Scientist: The target is the HTH-type transcriptional regulator immR from Eubacteriales, or possibly one domain of it: MAKDRALGIRIRELRRRQGLTQRALCEALELKASTLSQYESGQRTPDDAIKARIADFFGVSLDYLLGRDEFIQPALEKGEPFPVTVMDDSLKNLGVVRFSRLQIQEGATVEDGQLALVAFKDGRTLVRRLERKNGWVLLIAENGAYETLMVRPRDVEILGRVTHALLPLGKEKSKKSER

The starting minibinder is: MSRKRRILERFWEAFQRMKEGELSSEELRRLIEELERLMDEAEREGDDEYYGSLNIYYQAFRRGLRRSQ

Computed backbone of the complex, before any changes:
Amino acid sequence: MAKDRALGIRIRELRRRQGLTQRALCEALELKASTLSQYESGQRTPDDAIKARIADFFGVSLDYLLGRDEFIQPALEKGEPFPVTVMDDSLKNLGVVRFSRLQIQEGATVEDGQLALVAFKDGRTLVRRLERKNGWVLLIAENGAYETLMVRPRDVEILGRVTHALLPLGKEKSKKSER
Amino acid sequence: MSRKRRILERFWEAFQRMKEGELSSEELRRLIEELERLMDEAEREGDDEYYGSLNIYYQAFRRGLRRSQ
Repeated sequence: MAKDRALGIRIRELRRRQGLTQRALCEALELKASTLSQYESGQRTPDDAIKARIADFFGVSLDYLLGRDEFIQPALEKGEPFPVTVMDDSLKNLGVVRFSRLQIQEGATVEDGQLALVAFKDGRTLVRRLERKNGWVLLIAENGAYETLMVRPRDVEILGRVTHALLPLGKEKSKKSER
Repeated sequence: MSRKRRILERFWEAFQRMKEGELSSEELRRLIEELERLMDEAEREGDDEYYGSLNIYYQAFRRGLRRSQ
């Protein structure tokens, strides 16, 4: 009972830290929406296979997920990497697909040609390749279906540099291949 | 401009103020609480893009609050 509630809280915290709705996580784990809601509330306990899949998805140990490891607030210090989950296909040409996990180095300098997490003046947040030219910042998707955005430096905030991408290797390839 | 865009723009502006040291701990707590409510709404609507953008600000303000303490 208490272990089930603690596990559910930890799943929710991991999910929210990466910016995922329950629906998005259900899709990534191939679970029904009601099932994840029940896990997070403690109404239902995932079996060991599902626990392992959850831990693998978030890139944490099973012991961390179960609360057996001491945990100190992650990403509290300036400059530590933090995760962002890709929710669109804007980085498709790099092989970065939906549910890939990006590692963002907060405060890192982003040179031309590198990927950055950015926030626009209108509040949107995106991951784009950054180029600077003639006093403009160009924000270029790694997918030709997306238009390049051209903004003034004062209208964009560079939140950090993308350093790594972790791809979900067993995710949907086999399902799409069968269709 | 959509209502969600106007909401996100307010958080952009608040983020700029945080960077300049212009937000008190109490103001940061109020922003965080507002973001929690908005994220719950976005989750119920299934709006993953909006939720993700809100969460970026949510986490940034939480980091700012922790550093101020």

Colleague: All structures and binding changes here are computed predictions, not lab measurements.

Scientist: Will the target be bound less tightly after E9→D/M39→F/D40→A in the binder?

Colleague: Yes, far less tightly, by prediction. E9 rests against target D122, M39 grazes target R16, and D40 forms salt bridges with target R12 and R16. Alanine cannot make those bridges, but no reliable pose emerges, so the cause is uncertain. The starting design remains the baseline.

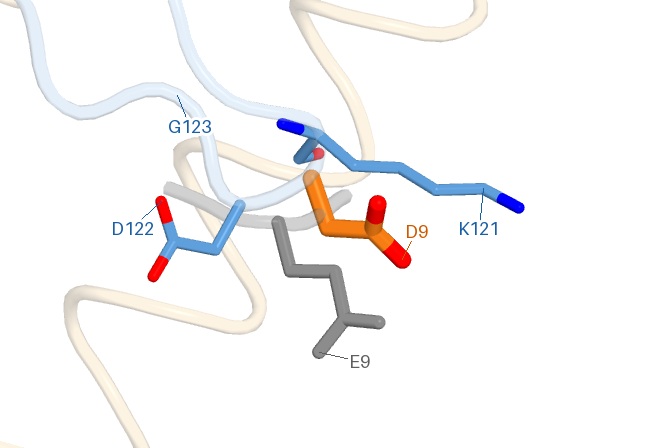
E9→D near target K121, D122 and G123, with the old side chain gray, the new one orange and target residues blue. The close-ups each come from a single predicted structure, whose polar contacts are dashed; the text counts only contacts that most of the models share.

Scientist: Does W12→Y/S53→H/N55→E weaken the interaction?

Colleague: No, the predicted interaction tightens greatly, making this the baseline. Y12 keeps tryptophan's packing on target A119, F120 and K121. H53 retains serine's hydrogen bonds to target T125 and adds packing there and on R124. N55 hydrogen-bonds to the backbone of target R16 and R17, whereas E55 brushes target T85. The binder shifts, giving up salt bridges to target R15 and R16 for new contacts with E80, V84 and M87.

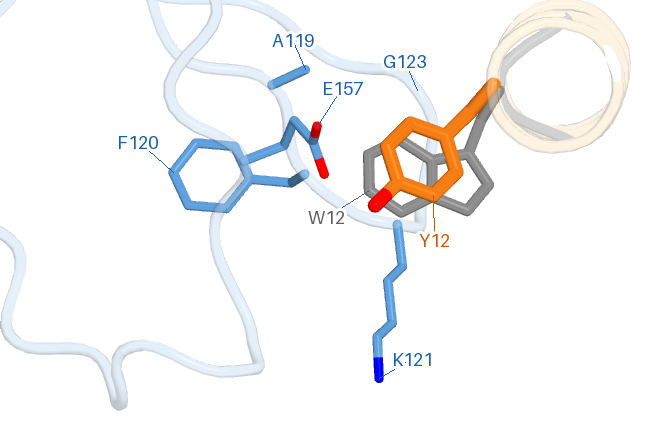
W12→Y near target A119, F120 and K121, with the old binder laid onto the new pose.

Scientist: Would skipping the reversal H53→S mean missing a better binder?

Colleague: No, predicted binding declines, so H53 stays. Serine still bonds to and touches target T125, but loses the packing on R124. The larger histidine ring probably covers this patch better.

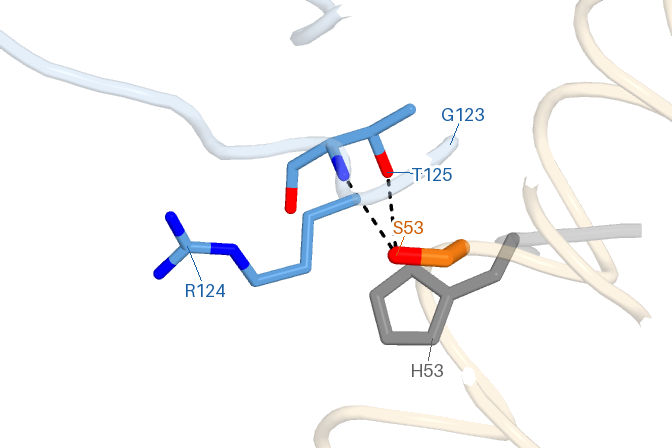
H53→S beside target R124 and T125.

Scientist: Would Y12→V/Y51→F/Y57→M disrupt binding?

Colleague: Yes, severely in the prediction, so we keep the baseline. Y12 lies on target A119 through K121, Y51 on target M87, and Y57 on target G123 and T125, with a hydrogen bond to the G123 backbone. Losing two rings may strip away too much packing, though there is no dependable pose to check.

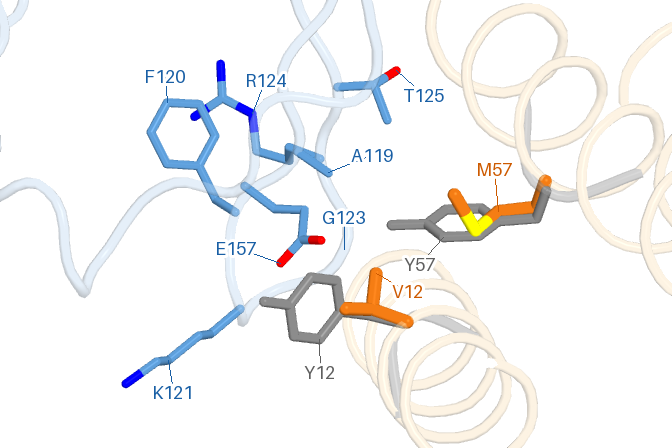
Y12→V/Y57→M near target F120, G123 and T125, with the variant laid onto the earlier pose.

Scientist: Will the target be held less tightly after E36→D?

Colleague: Yes, the predicted hold is weaker, so E36 stays. It has no lasting target contact, while the shorter aspartate forms a salt bridge with target R16. However, the pose shifts and binder R66 loses its bridge to target E80. The new pairing may cost more than it brings.

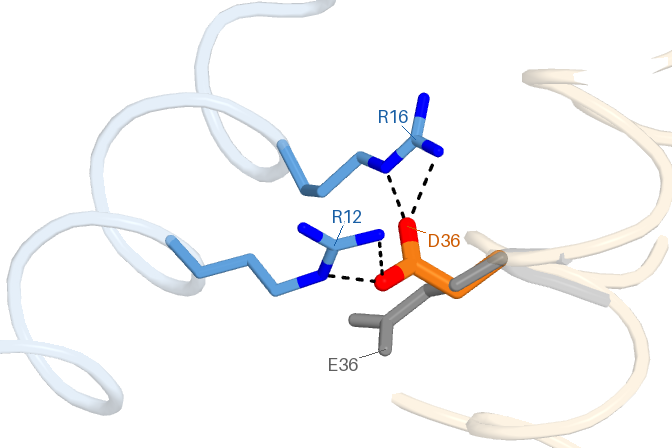
E36→D near target R12 and R16, with the old binder laid onto the new pose.

Scientist: Does E9→D/Y57→H/R67→E weaken the interaction?

Colleague: Yes, the predicted loss is large, and the baseline stands. E9 has a backbone-to-backbone hydrogen bond with target D122, Y57 engages target G123 and T125, and R67 bridges to target E80 and E106. A glutamate facing those acids could be repelled, but the pose is too uncertain to separate the substitutions.

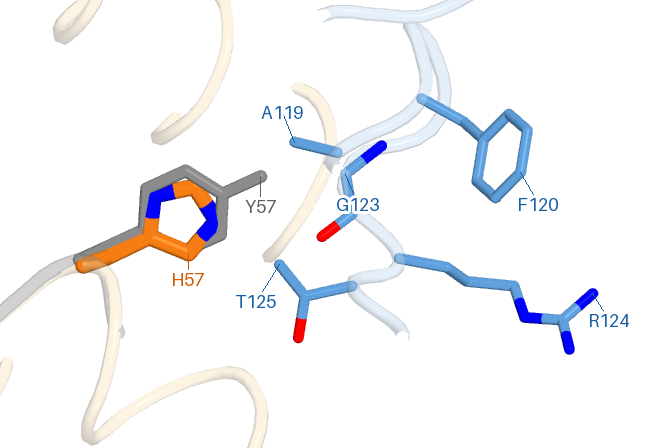
Y57→H near target G123 and T125, with the variant laid onto the earlier pose.

Scientist: If I drop R5→H/Q16→K/H53→E, do I miss a better binder?

Colleague: No, drop it; predicted binding falls sharply. H5 gives up arginine's salt bridge to target D122, and K16 touches target E157 without glutamine's hydrogen bond. E53 keeps histidine's contacts with target R124 and T125, so these alone don't explain what suits that position. The binder also shifts and loses packing on target V84 and M87, which may contribute.

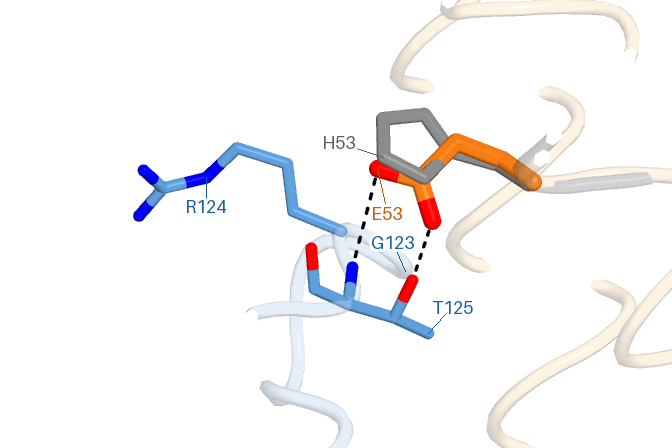
H53→E beside target R124 and T125, with the old binder laid onto the new pose.

Scientist: Would R5→E/E9→K/F15→R disrupt binding?

Colleague: No, it enhances predicted binding and becomes the baseline. E5 hardly reaches target D122, losing a salt bridge but removing a positive charge beside target R124. K9 keeps the backbone bond and packing with D122, without setting acid against acid. Binder R15 trades phenylalanine's packing on target E157 and L159 for a salt bridge with E157. Better charge matching is plausible, though no single substitution can be credited.

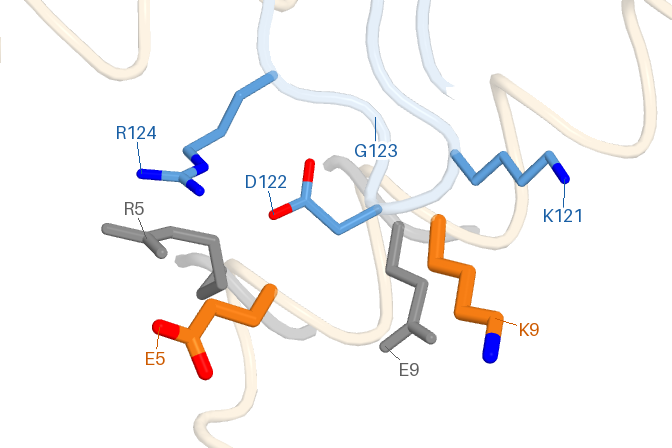
R5→E/E9→K near target D122 and R124.

Scientist: Will the target be bound less tightly after K9→R?

Colleague: No, about equally tightly in the prediction, so K9 stays. Arginine loses the packing on target D122 but preserves the positive charge and the backbone bond, which may be enough.

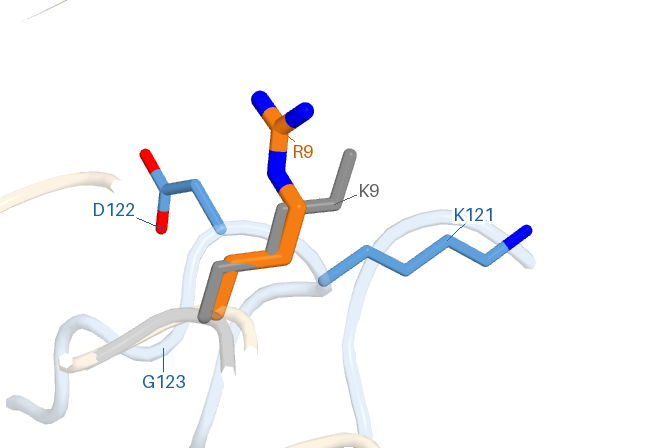
K9→R beside target D122.

Scientist: Does Y12→W/R15→M/D48→Q weaken the interaction?

Colleague: No, the predicted interaction is essentially unaffected, as is the baseline. W12 leaves target A119 but hydrogen-bonds to the F120 backbone. M15 exchanges the bridge to target E157 for packing on L159. Q48 turns aspartate's bridge to target R98 into a hydrogen bond, still touches M87 and also reaches F99. The new contacts may offset the lost charge pairs.

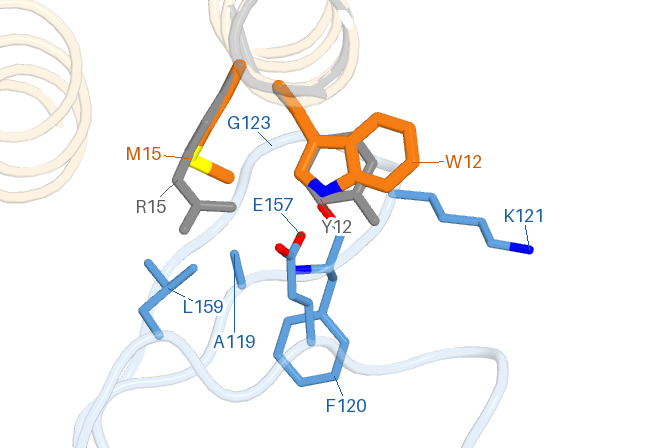
Y12→W/R15→M near target F120, E157 and L159, with the old binder laid onto the new pose.

Scientist: I'm tempted to skip R15→H/Q16→N/D48→A. Would I miss an improvement?

Colleague: No, predicted binding declines, so the baseline holds. H15 and N16 give up the salt bridge and hydrogen bond to target E157. A48 loses the bridge to target R98 and scarcely meets M87. Unlike methionine and glutamine in the previous candidate, these shorter side chains seem to offer little in return.

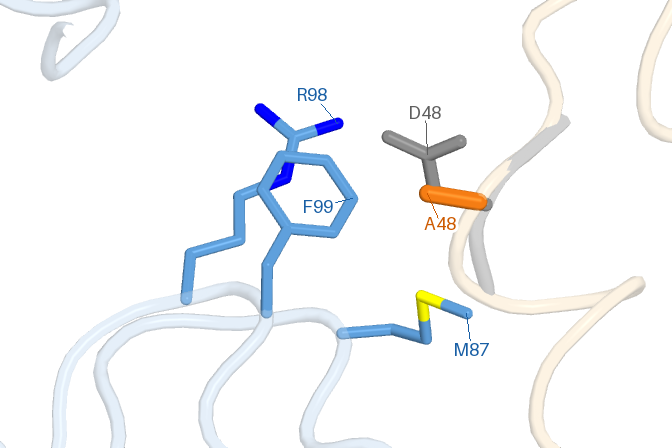
D48→A near target M87 and R98.

Scientist: Would L8→S/E43→P/G52→K disrupt binding?

Colleague: Yes, predicted binding suffers, and we keep the baseline. S8 touches target G123 as leucine does. Position 43 has no stable target contact either way, though proline could strain the second helix. K52 packs on target M87 and bonds to the T125 backbone, both only grazed by glycine. Meanwhile, binder Y51 and Y57 lose their packing on those residues, perhaps through crowding, and binder E49 nears the like-charged target D88.

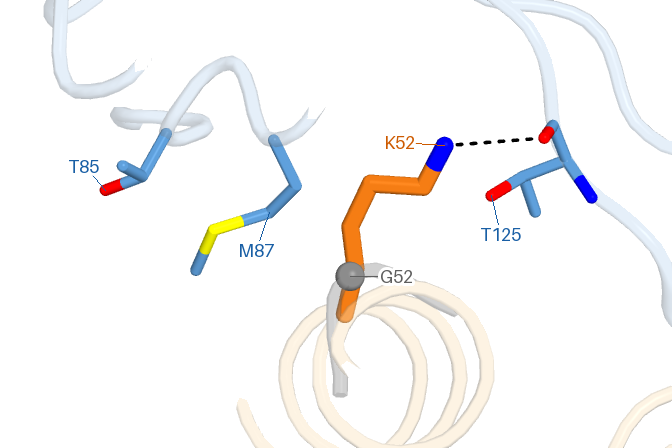
G52→K near target M87 and T125.

Scientist: Will the hold on the target loosen after E43→D?

Colleague: No, it is predicted to be about the same, and E43 stays. Neither acid makes persistent contact with the target, which probably explains the tolerance.

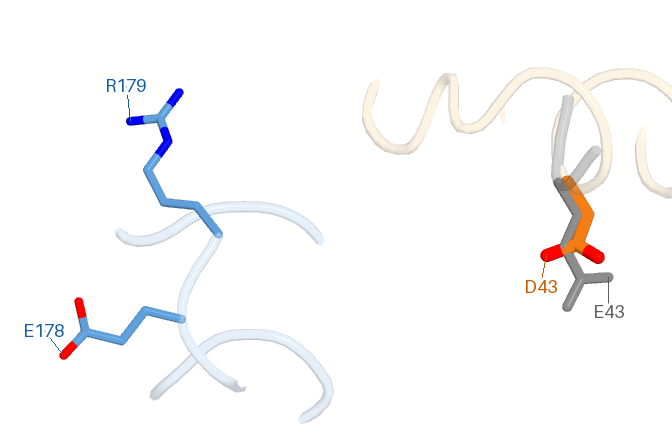
E43→D with target E178 and R179.

Scientist: Does Y51→F/R63→Y/R67→E weaken the interaction?

Colleague: Yes, the predicted interaction weakens, so the baseline is kept. F51 packs on target M87 just as tyrosine does, but both arginines' salt bridges to target E106 disappear. Y63 still packs on target F82 and E106 and bonds to the G79 backbone, while E67 touches target K78. Although binder R15 picks up E106, this acidic patch probably prefers positive charges on the third helix.

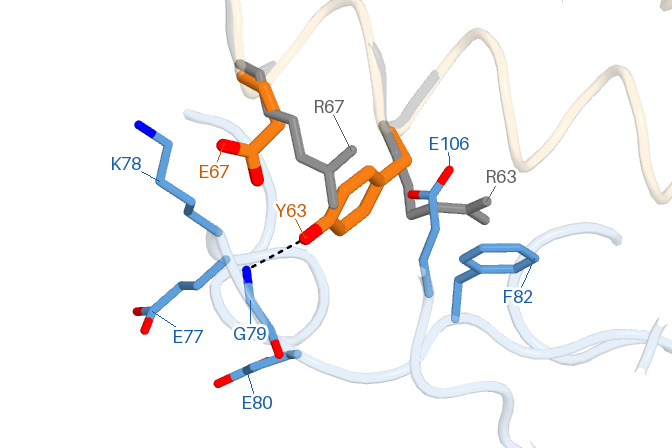
R63→Y/R67→E near target K78, F82 and E106, with the old binder laid onto the new pose.

Scientist: Would leaving out I56→V mean missing a better binder?

Colleague: Yes, keep it; it is predicted to bind better and becomes the baseline. Valine, one carbon smaller, retains the packing on target L117 and T125 but lets go of V84. Binder E55 now packs on target V84 and T85, and binder Q59 on target F82. Less bulk may let the helix settle closer.

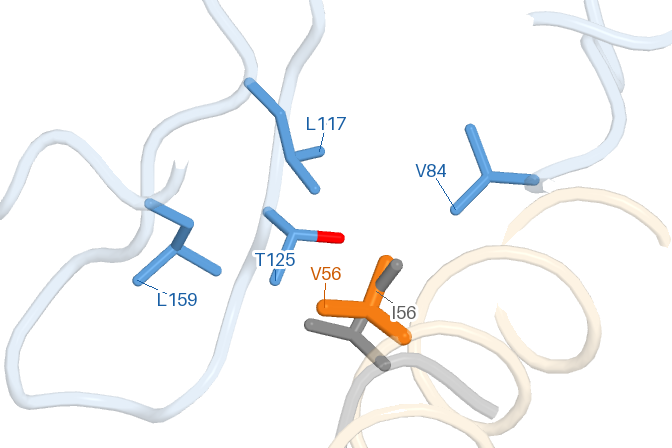
I56→V among target V84, L117 and T125.

Scientist: Which design is best overall?

Colleague: That last candidate, predicted to bind far better than the start. It carries R5→E/E9→K/W12→Y/F15→R/S53→H/N55→E/I56→V: MSRKERILKRFYEARQRMKEGELSSEELRRLIEELERLMDEAEREGDDEYYGHLEVYYQAFRRGLRRSQ

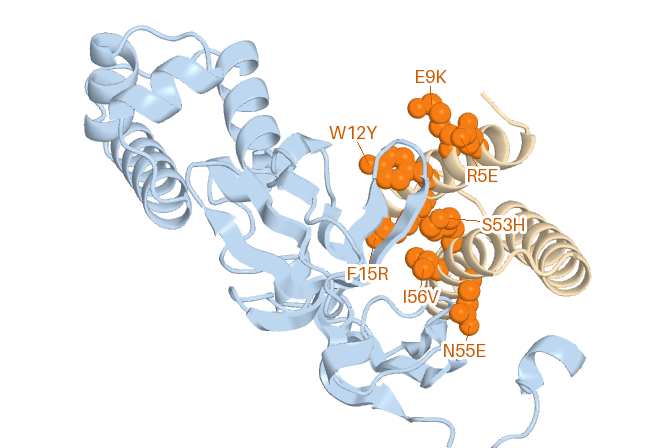
The final complex, with the target pale blue, the binder pale orange and side chains that differ from the start as orange spheres.

Scientist: So what does this target want from a binder?

Colleague: The predictions favor two helices lying against its strands and neighboring loops. On the first, they favor lysine or arginine at 9 beside target D122, a large aromatic at 12 over target F120 and K121, and long polar side chains at 15, 16 and 19 facing target E157.

On the third helix, they favor H53, V56 and Y57 around target T125, with D48 and Y51 at target M87 and R98, and E55 at target T85 and R101. Arginines at 63, 66 and 67 meet target E80 and E106. The clearest evidence, from single substitutions, is for histidine over serine at 53 and valine over isoleucine at 56.

The predictions argue against aspartate at 36. More tentatively, because those substitutions came in groups, they discourage losing the tyrosine rings at 12 and 57, putting aspartate at 9 or glutamate at 53 or 67, adding bulk at 52, and shortening the side chains that reach target E157 and R98.